Substitutions in a nanobody against a Eubacteriales cysteine hydrolase

This site on a cysteine hydrolase from Eubacteriales presented two kinds of chemistry: an acidic strand with accessible backbone groups, and a neighboring helix bearing exposed alanine and leucine side chains. A binder had to satisfy the polar groups while covering the nonpolar ones. All structures and effects on binding were computational judgments of the interface, not measurements.

Target sequence: MVLKKDYSDMKVALLVIDMQRVYAPGGAWQTPGFATVAGRIKNLCQLYERRLFTRHLAFEEAPGRWQCYNKAFSEINADAEAARLIPELEAIEHLEFDKYTYSALASGDLQAHLLAENYEEILICGVQTEFCVLSTLLNAVDLGFPITLIPDACAGTLPVFGSALISLVRRMPCQVQIKYTQDLLYGEYRN

Starting nanobody sequence: EVQLVESGGGVVQPGGSLRLSCAASGFIISKRQMYWYRQAAGIERELIASINTRGVIWYVKSVKGRFTISRDNSENTMYLQMNSLRAEDTGLYYCATFEPNPKIFDVEVHWGQGTLVTVSS

Backbone model:
Amino acid sequence: MVLKKDYSDMKVALLVIDMQRVYAPGGAWQTPGFATVAGRIKNLCQLYERRLFTRHLAFEEAPGRWQCYNKAFSEINADAEAARLIPELEAIEHLEFDKYTYSALASGDLQAHLLAENYEEILICGVQTEFCVLSTLLNAVDLGFPITLIPDACAGTLPVFGSALISLVRRMPCQVQIKYTQDLLYGEYRN
Amino acid sequence: EVQLVESGGGVVQPGGSLRLSCAASGFIISKRQMYWYRQAAGIERELIASINTRGVIWYVKSVKGRFTISRDNSENTMYLQMNSLRAEDTGLYYCATFEPNPKIFDVEVHWGQGTLVTVSS
């Protein structure tokens, strides 16, 4: 039997990207597979104390090309209820970080937290695979953070984006690891 | 200029209470994510509580249920109410904030000098 101390002594953060009501079934940006991914993320939250949740919010005064984005989605962005985390995650104790662009690291608060805490592993999951997850992942790679993608805890607008992200990450094996929810939740039972 | 000044530390018996204050100047405390850290001798600094701009609060497991973070926007001050204090709570307590976006590349942490909390019989 492998001792739990080998990995239970690691300082691990669970980074959950934008699990907001607007992406849930019935929301304006509803994402295929969202409910399944939400359940997987809720289960992962039981394993990790450092739960870092992000929310995508609209700029008050959008810079540059984000002005076009704010105009195009002004009705969606005006719905404060849709911007809330889904109830299942809102009820779980977490650190919460607002962001206004695709990368969760661009707003500064999350990056500062990660630098201050020196996590040995950062597990990334959430929505949407081809936008905020992708952008945050690549930014974390460039900054040298120990990022691990959990592909089956991510959802995007089409399945092909999940496959594409996995293919891209496999080109960066020193910088990014891939893990799946089953291995995180049940891995010791399979050995 | 951004400044943080902690106060309210002292010597207290196990089971006692203290209220720490973090007075902020140079910024509006409710517009930044704020943190409490503590550091015992010979140990790395530990994040123990945080509050974001919308009032979302997090506590480390060892203090949850005993410590309460809050802020008073009219005083521009954050507080840490510490109840049921234990010997392992002894240490230097810091409040902190980080440089807000859009100054992303120059991430800067502002710390105070800290306030000492000693829990001893």

Residues were numbered sequentially along each chain, and belong to the binder unless assigned to the target. In the starting model, the CDR2 loop lay along target residues Glu93 to Asp98, while CDR3 rested on target Ala112, Leu115 and Ala116. This design was the first running best.

1. Together, Q33H, N52P, Y59R and P100R were predicted to destabilize the complex severely, and were discarded. Gln33 had rested on target Phe97, Asn52 had hydrogen-bonded to the backbone of target Glu96, and the Tyr59 backbone had bonded to target Glu93. Pro100 had no steady partner. Proline cannot reproduce the asparagine's bond, but the variant could not be placed reliably, and no single cause was isolated.

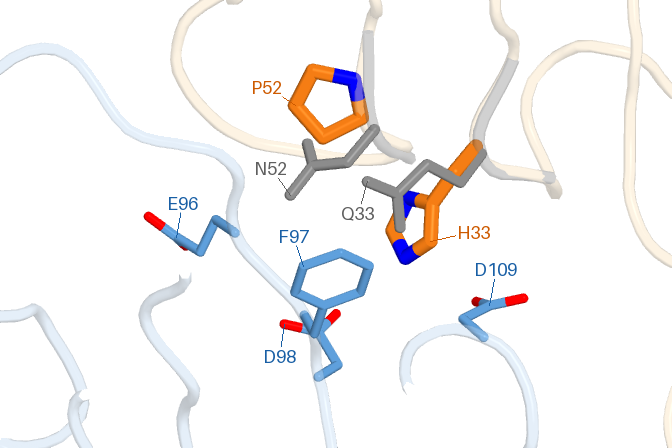
Q33H and N52P overlaid on the earlier pose, with old side chains gray, new ones orange, and target Glu96, Phe97, Asp98 and Asp109 blue. Dashes in these pictures mark polar contacts in a single prediction; the discussion ignores those that don't recur across predictions.

2. Predicted affinity after F105N was essentially unchanged, and the starting design was retained. In CDR3, Phe105 had no persistent contact, and Asn105 only grazed target Gln111 and Leu143. Elsewhere, Arg54 stopped packing against target Arg55.

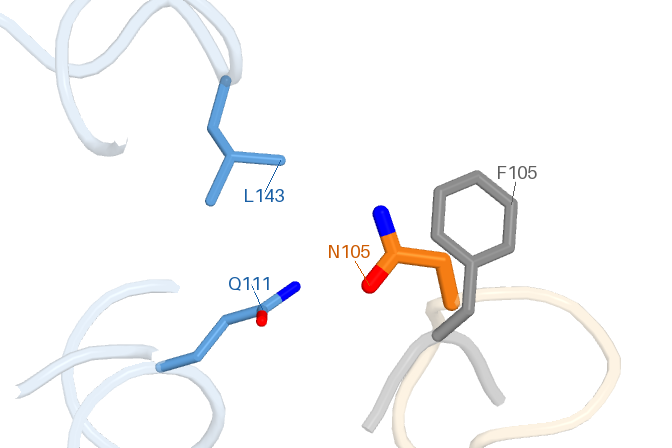
F105N with target Gln111 and Leu143.

3. The Q33H and W58A pair hurt modelled binding badly and was dropped. Trp58 in CDR2 had spread its indole across target Arg50, Glu93, His94 and Leu95, a surface too broad for alanine. That loss was a plausible cause, although no dependable pose emerged and Q33H, shared with variant 1, may also have contributed.

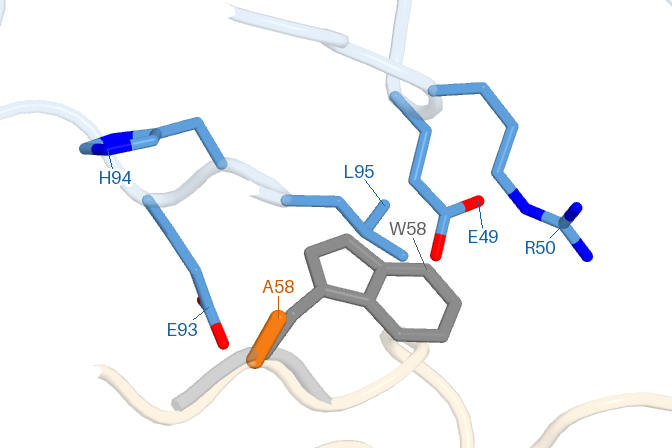
W58A overlaid on the earlier pose, with target Arg50, Glu93, His94 and Leu95.

4. In the model, I57T with N101D appeared to leave binding no better or worse, and the running best stood. Threonine, like isoleucine, only brushed target Glu93 and His94 from CDR2, and position 101 in CDR3 had no steady partner in either form.

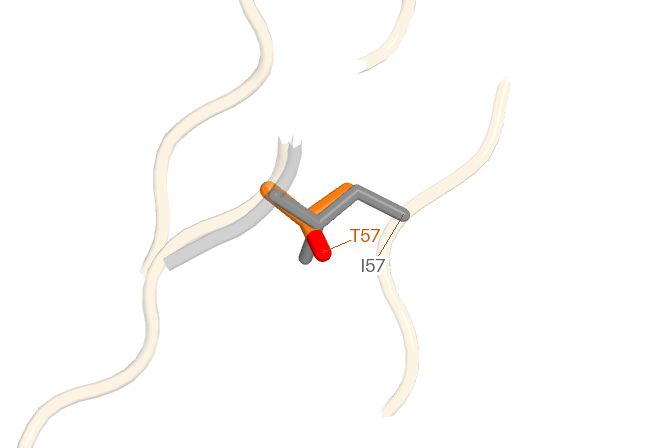
I57T, with no target residue near enough to draw.

5. With Y35N and I57L, binding was expected to fall, so neither was kept. Tyr35 in CDR1 had lightly touched target Leu95, Phe97 and His113, whereas the shorter asparagine held no contact. Leu57 merely grazed target His94. Val56 also lost its packing on target His94, and Val107 on target Leu115, suggesting a disturbance beyond the substituted positions.

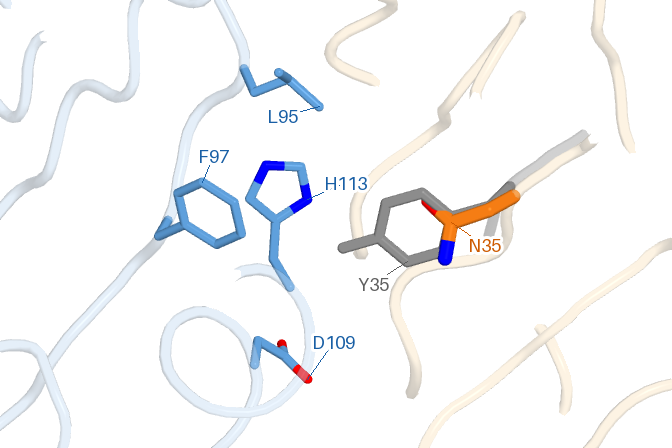
Y35N with target Leu95, Phe97, Asp109 and His113.

6. Y59G with F98G greatly destabilized the computed complex, and the pair was rejected. Phe98 in CDR3 had covered target Ala112 and Ala116, while Tyr59 had bonded to target Glu93 through its backbone. Glycines would remove that nonpolar cover and could loosen both loops, though there was no trustworthy pose to confirm this.

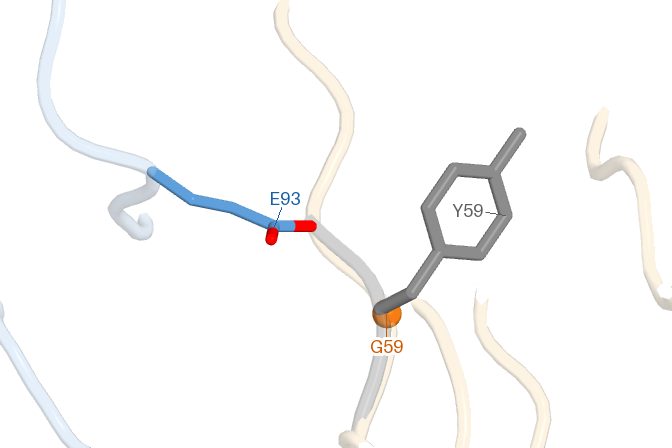
Y59G with target Glu93.

7. Predicted affinity after V56R and P100E was sharply reduced, and both were set aside. Val56 in CDR2 had lain against target His94 and Glu96, while Pro100 lacked a stable contact. Arginine may have been too bulky despite the nearby acid, or glutamate unwelcome at an acidic site. The variant's placement was too uncertain to tell.

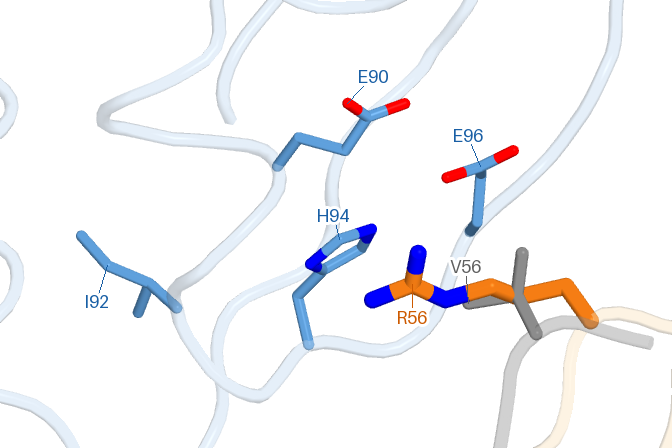
V56R with target Glu90, Ile92, His94 and Glu96.

8. The S50F substitution alone severely hurt predicted binding and was discarded. Ser50 in CDR2 had only just reached target Leu95, and with phenylalanine no convincing pose was found. The serine probably occupied a space too tight for an aromatic ring.

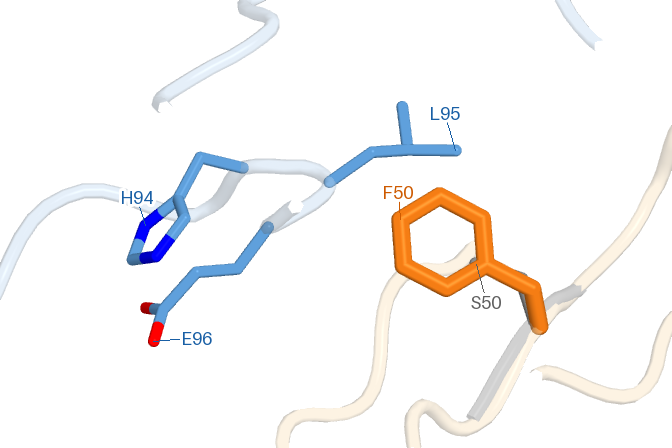
S50F overlaid on the earlier pose, with target His94, Leu95 and Glu96.

9. In the model, Q33Y with P100A appeared to improve binding, and this variant became the running best. Tyr33 in CDR1 kept the contact with target Phe97, extended to target Leu95 and Asp109, and hydrogen-bonded to the backbone of target Glu96. Ala100 in CDR3 settled against target Gln111, which proline had not done, while Val56 lost its packing on target His94. Either substitution could have supplied the gain.

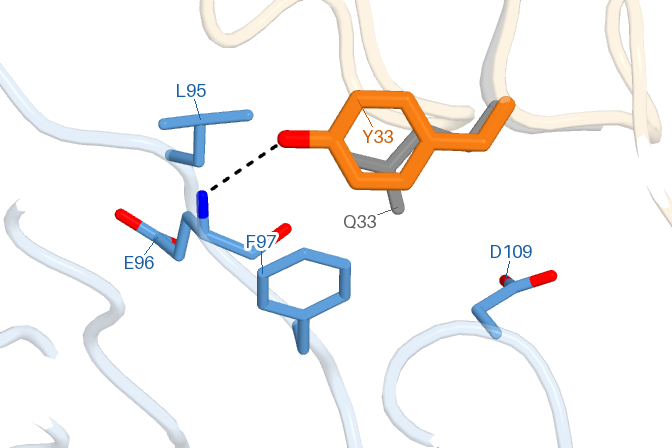
Q33Y with target Leu95, Glu96, Phe97 and Asp109.

10. When V107W was applied, computed binding went down, so valine stayed. Val107 in CDR3 had sat on target Ala112 and Leu115, and tryptophan kept these partners and added target Gln111. The contacts did not explain the decline, although the indole may have fitted the helix awkwardly.

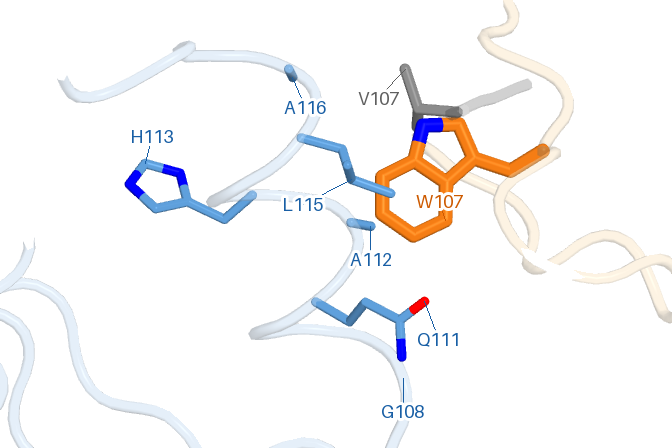
V107W with target Gln111, Ala112, Leu115 and their neighbors.

11. Y33V left the predicted stability of the complex about the same, and Tyr33 was retained. Valine still lay against target Phe97 and Asp109, but gave up target Leu95 and the bond to target Glu96. Those extra interactions therefore seemed dispensable.

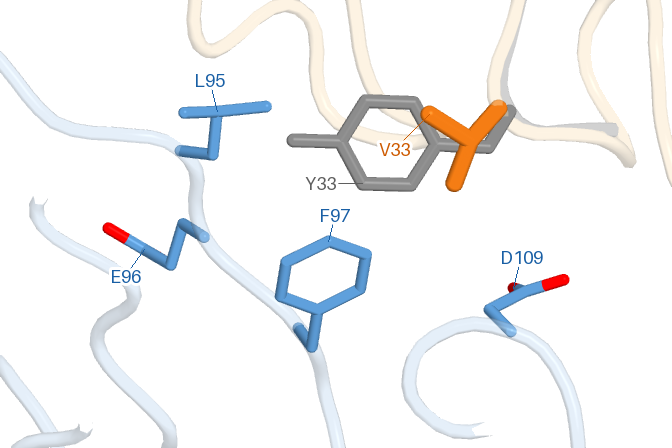
Y33V with target Leu95, Glu96, Phe97 and Asp109.

12. Modelled affinity after T53K improved, and the substitution joined the running best. Thr53 in CDR2 had scarcely reached target Asp98, whereas lysine formed a salt bridge with target Asp109. Its length and positive charge probably suited this acidic patch.

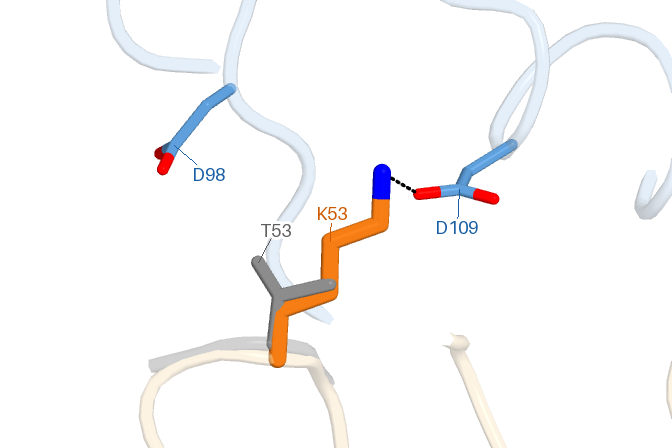
T53K with target Asp98 and Asp109.

13. The combination of K53A, R54Y, Y59F and F98G hurt predicted binding greatly and was rejected. It removed the charges pairing Lys53 with target Asp109 and Arg54 with target Glu96 and Asp98, along with the Phe98 ring on target Ala116. Tyr59, which had contacted target Glu93, lost only its hydroxyl. Any relief of repulsion between Arg54 and target Arg55 was apparently insufficient, but no reliable pose resulted and the effects could not be separated.

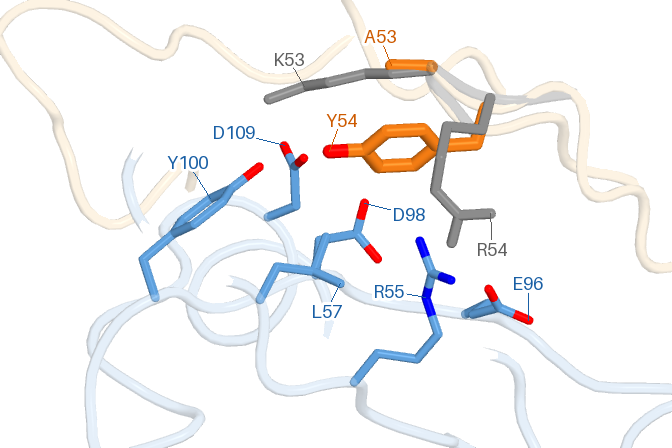
R54Y and K53A overlaid on the earlier pose, with target Arg55, Glu96, Asp98 and Asp109.

14. In the model, Y35T appeared to make binding far worse, so tyrosine was kept. Threonine lost the light contacts with target Leu95, Phe97, Asp109 and His113. Tyr33 switched its hydrogen bond from target Glu96 to target His113, Leu47 left target Arg50, and Trp58 lost a bond to the backbone of target Glu49, although Phe98 gained target Ala112. Consistent with variant 5, the Tyr35 ring seemed to hold the surrounding interface in register.

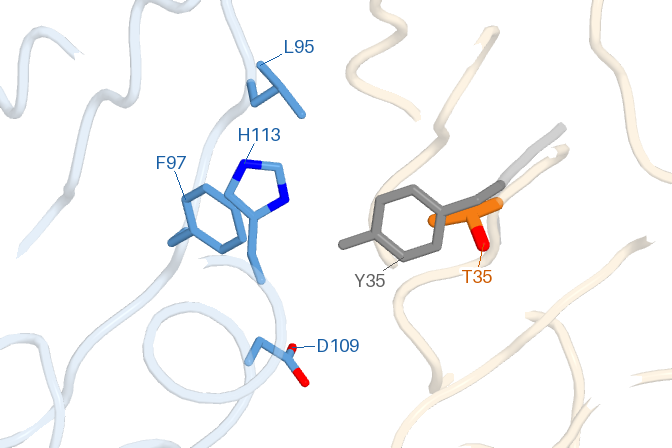
Y35T with target Leu95, Phe97, Asp109 and His113.

15. With I57T, P102V, F105N and V107L, binding was expected to rise, and all four were carried forward. Phe105 had by then rested on target Leu143. Asn105 packed against target Leu115, Leu143 and Phe145, and hydrogen-bonded to target Gln111 and the backbone of target Leu143. Leu107 added target Ala116 to valine's contacts, while Thr57 and Val102 made only glancing ones. Tyr33 lost target Leu95, Trp58 its bond to target Glu49, and Tyr59 its packing on target Glu93. Because F105N alone had been neutral in variant 2, its new contacts probably depended on other substitutions.

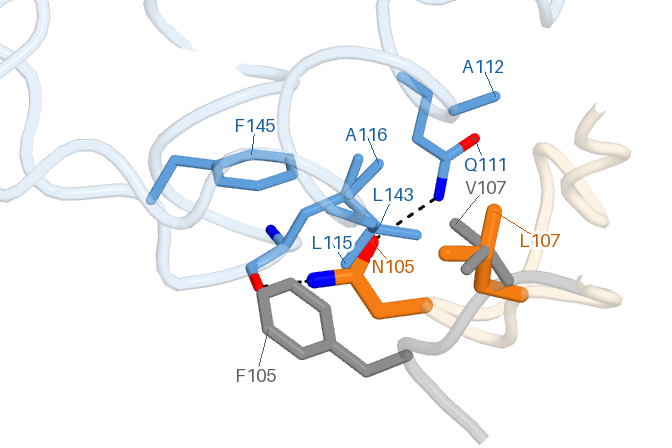
F105N and V107L with target Gln111, Ala112, Leu115, Ala116, Leu143 and Phe145.

16. V109S was predicted to stabilize the complex and was adopted. Neither valine nor serine at this CDR3 position touched the target consistently, so the contacts left the gain unexplained.

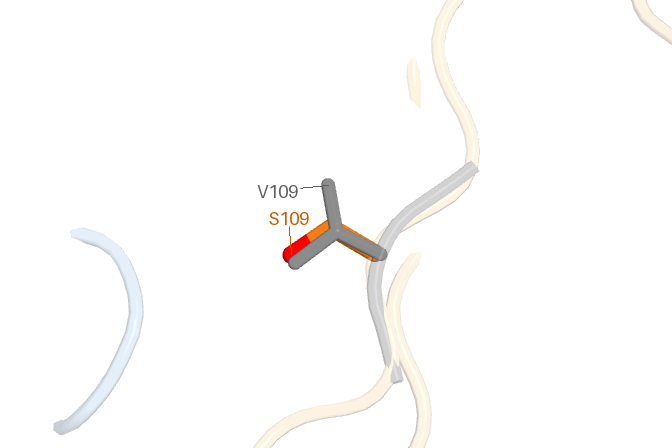
V109S, with no target residue near enough to draw.

Variant 16 was the best overall, carrying Q33Y, T53K, I57T, P100A, P102V, F105N, V107L and V109S. Its interface was modelled with confidence, and its predicted binding was far better than that of the starting design.

Final sequence: EVQLVESGGGVVQPGGSLRLSCAASGFIISKRYMYWYRQAAGIERELIASINKRGVTWYVKSVKGRFTISRDNSENTMYLQMNSLRAEDTGLYYCATFEANVKINDLESHWGQGTLVTVSS

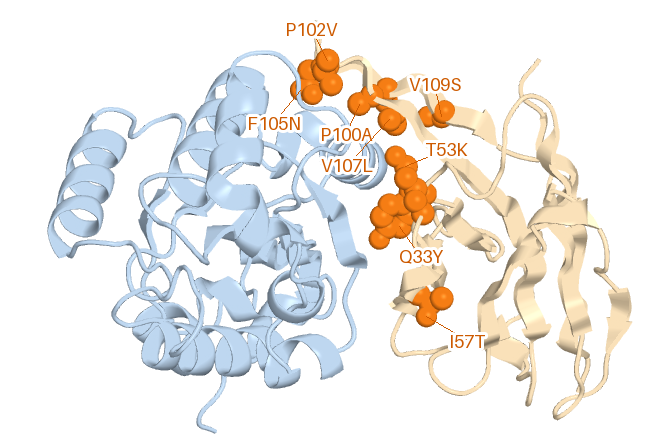
The final complex, with the target pale blue, the binder pale orange, and side chains that differ from the start as orange spheres.

Overall, the predictions favored long positive side chains at binder positions 53 and 54, facing target Glu96, Asp98 and Asp109. The best models also kept Asn52 bonded to the strand's backbone, Trp58 spread across its surface and Phe98 on the helix, though none of these was tested alone. Target Phe97 accepted either tyrosine or valine at binder position 33, whereas position 35 favored tyrosine and position 50 a small residue. Along the helix, the preferred combination was Ala100, a hydrogen-bonding Asn105 and a medium aliphatic residue at 107, with Ser109 favored despite its lack of steady contact. The predictions disfavored bulky rings at 50 and 107, shortening Tyr35, and combinations that stripped away aromatic cover or salt bridges, or put glycine or proline at contact positions.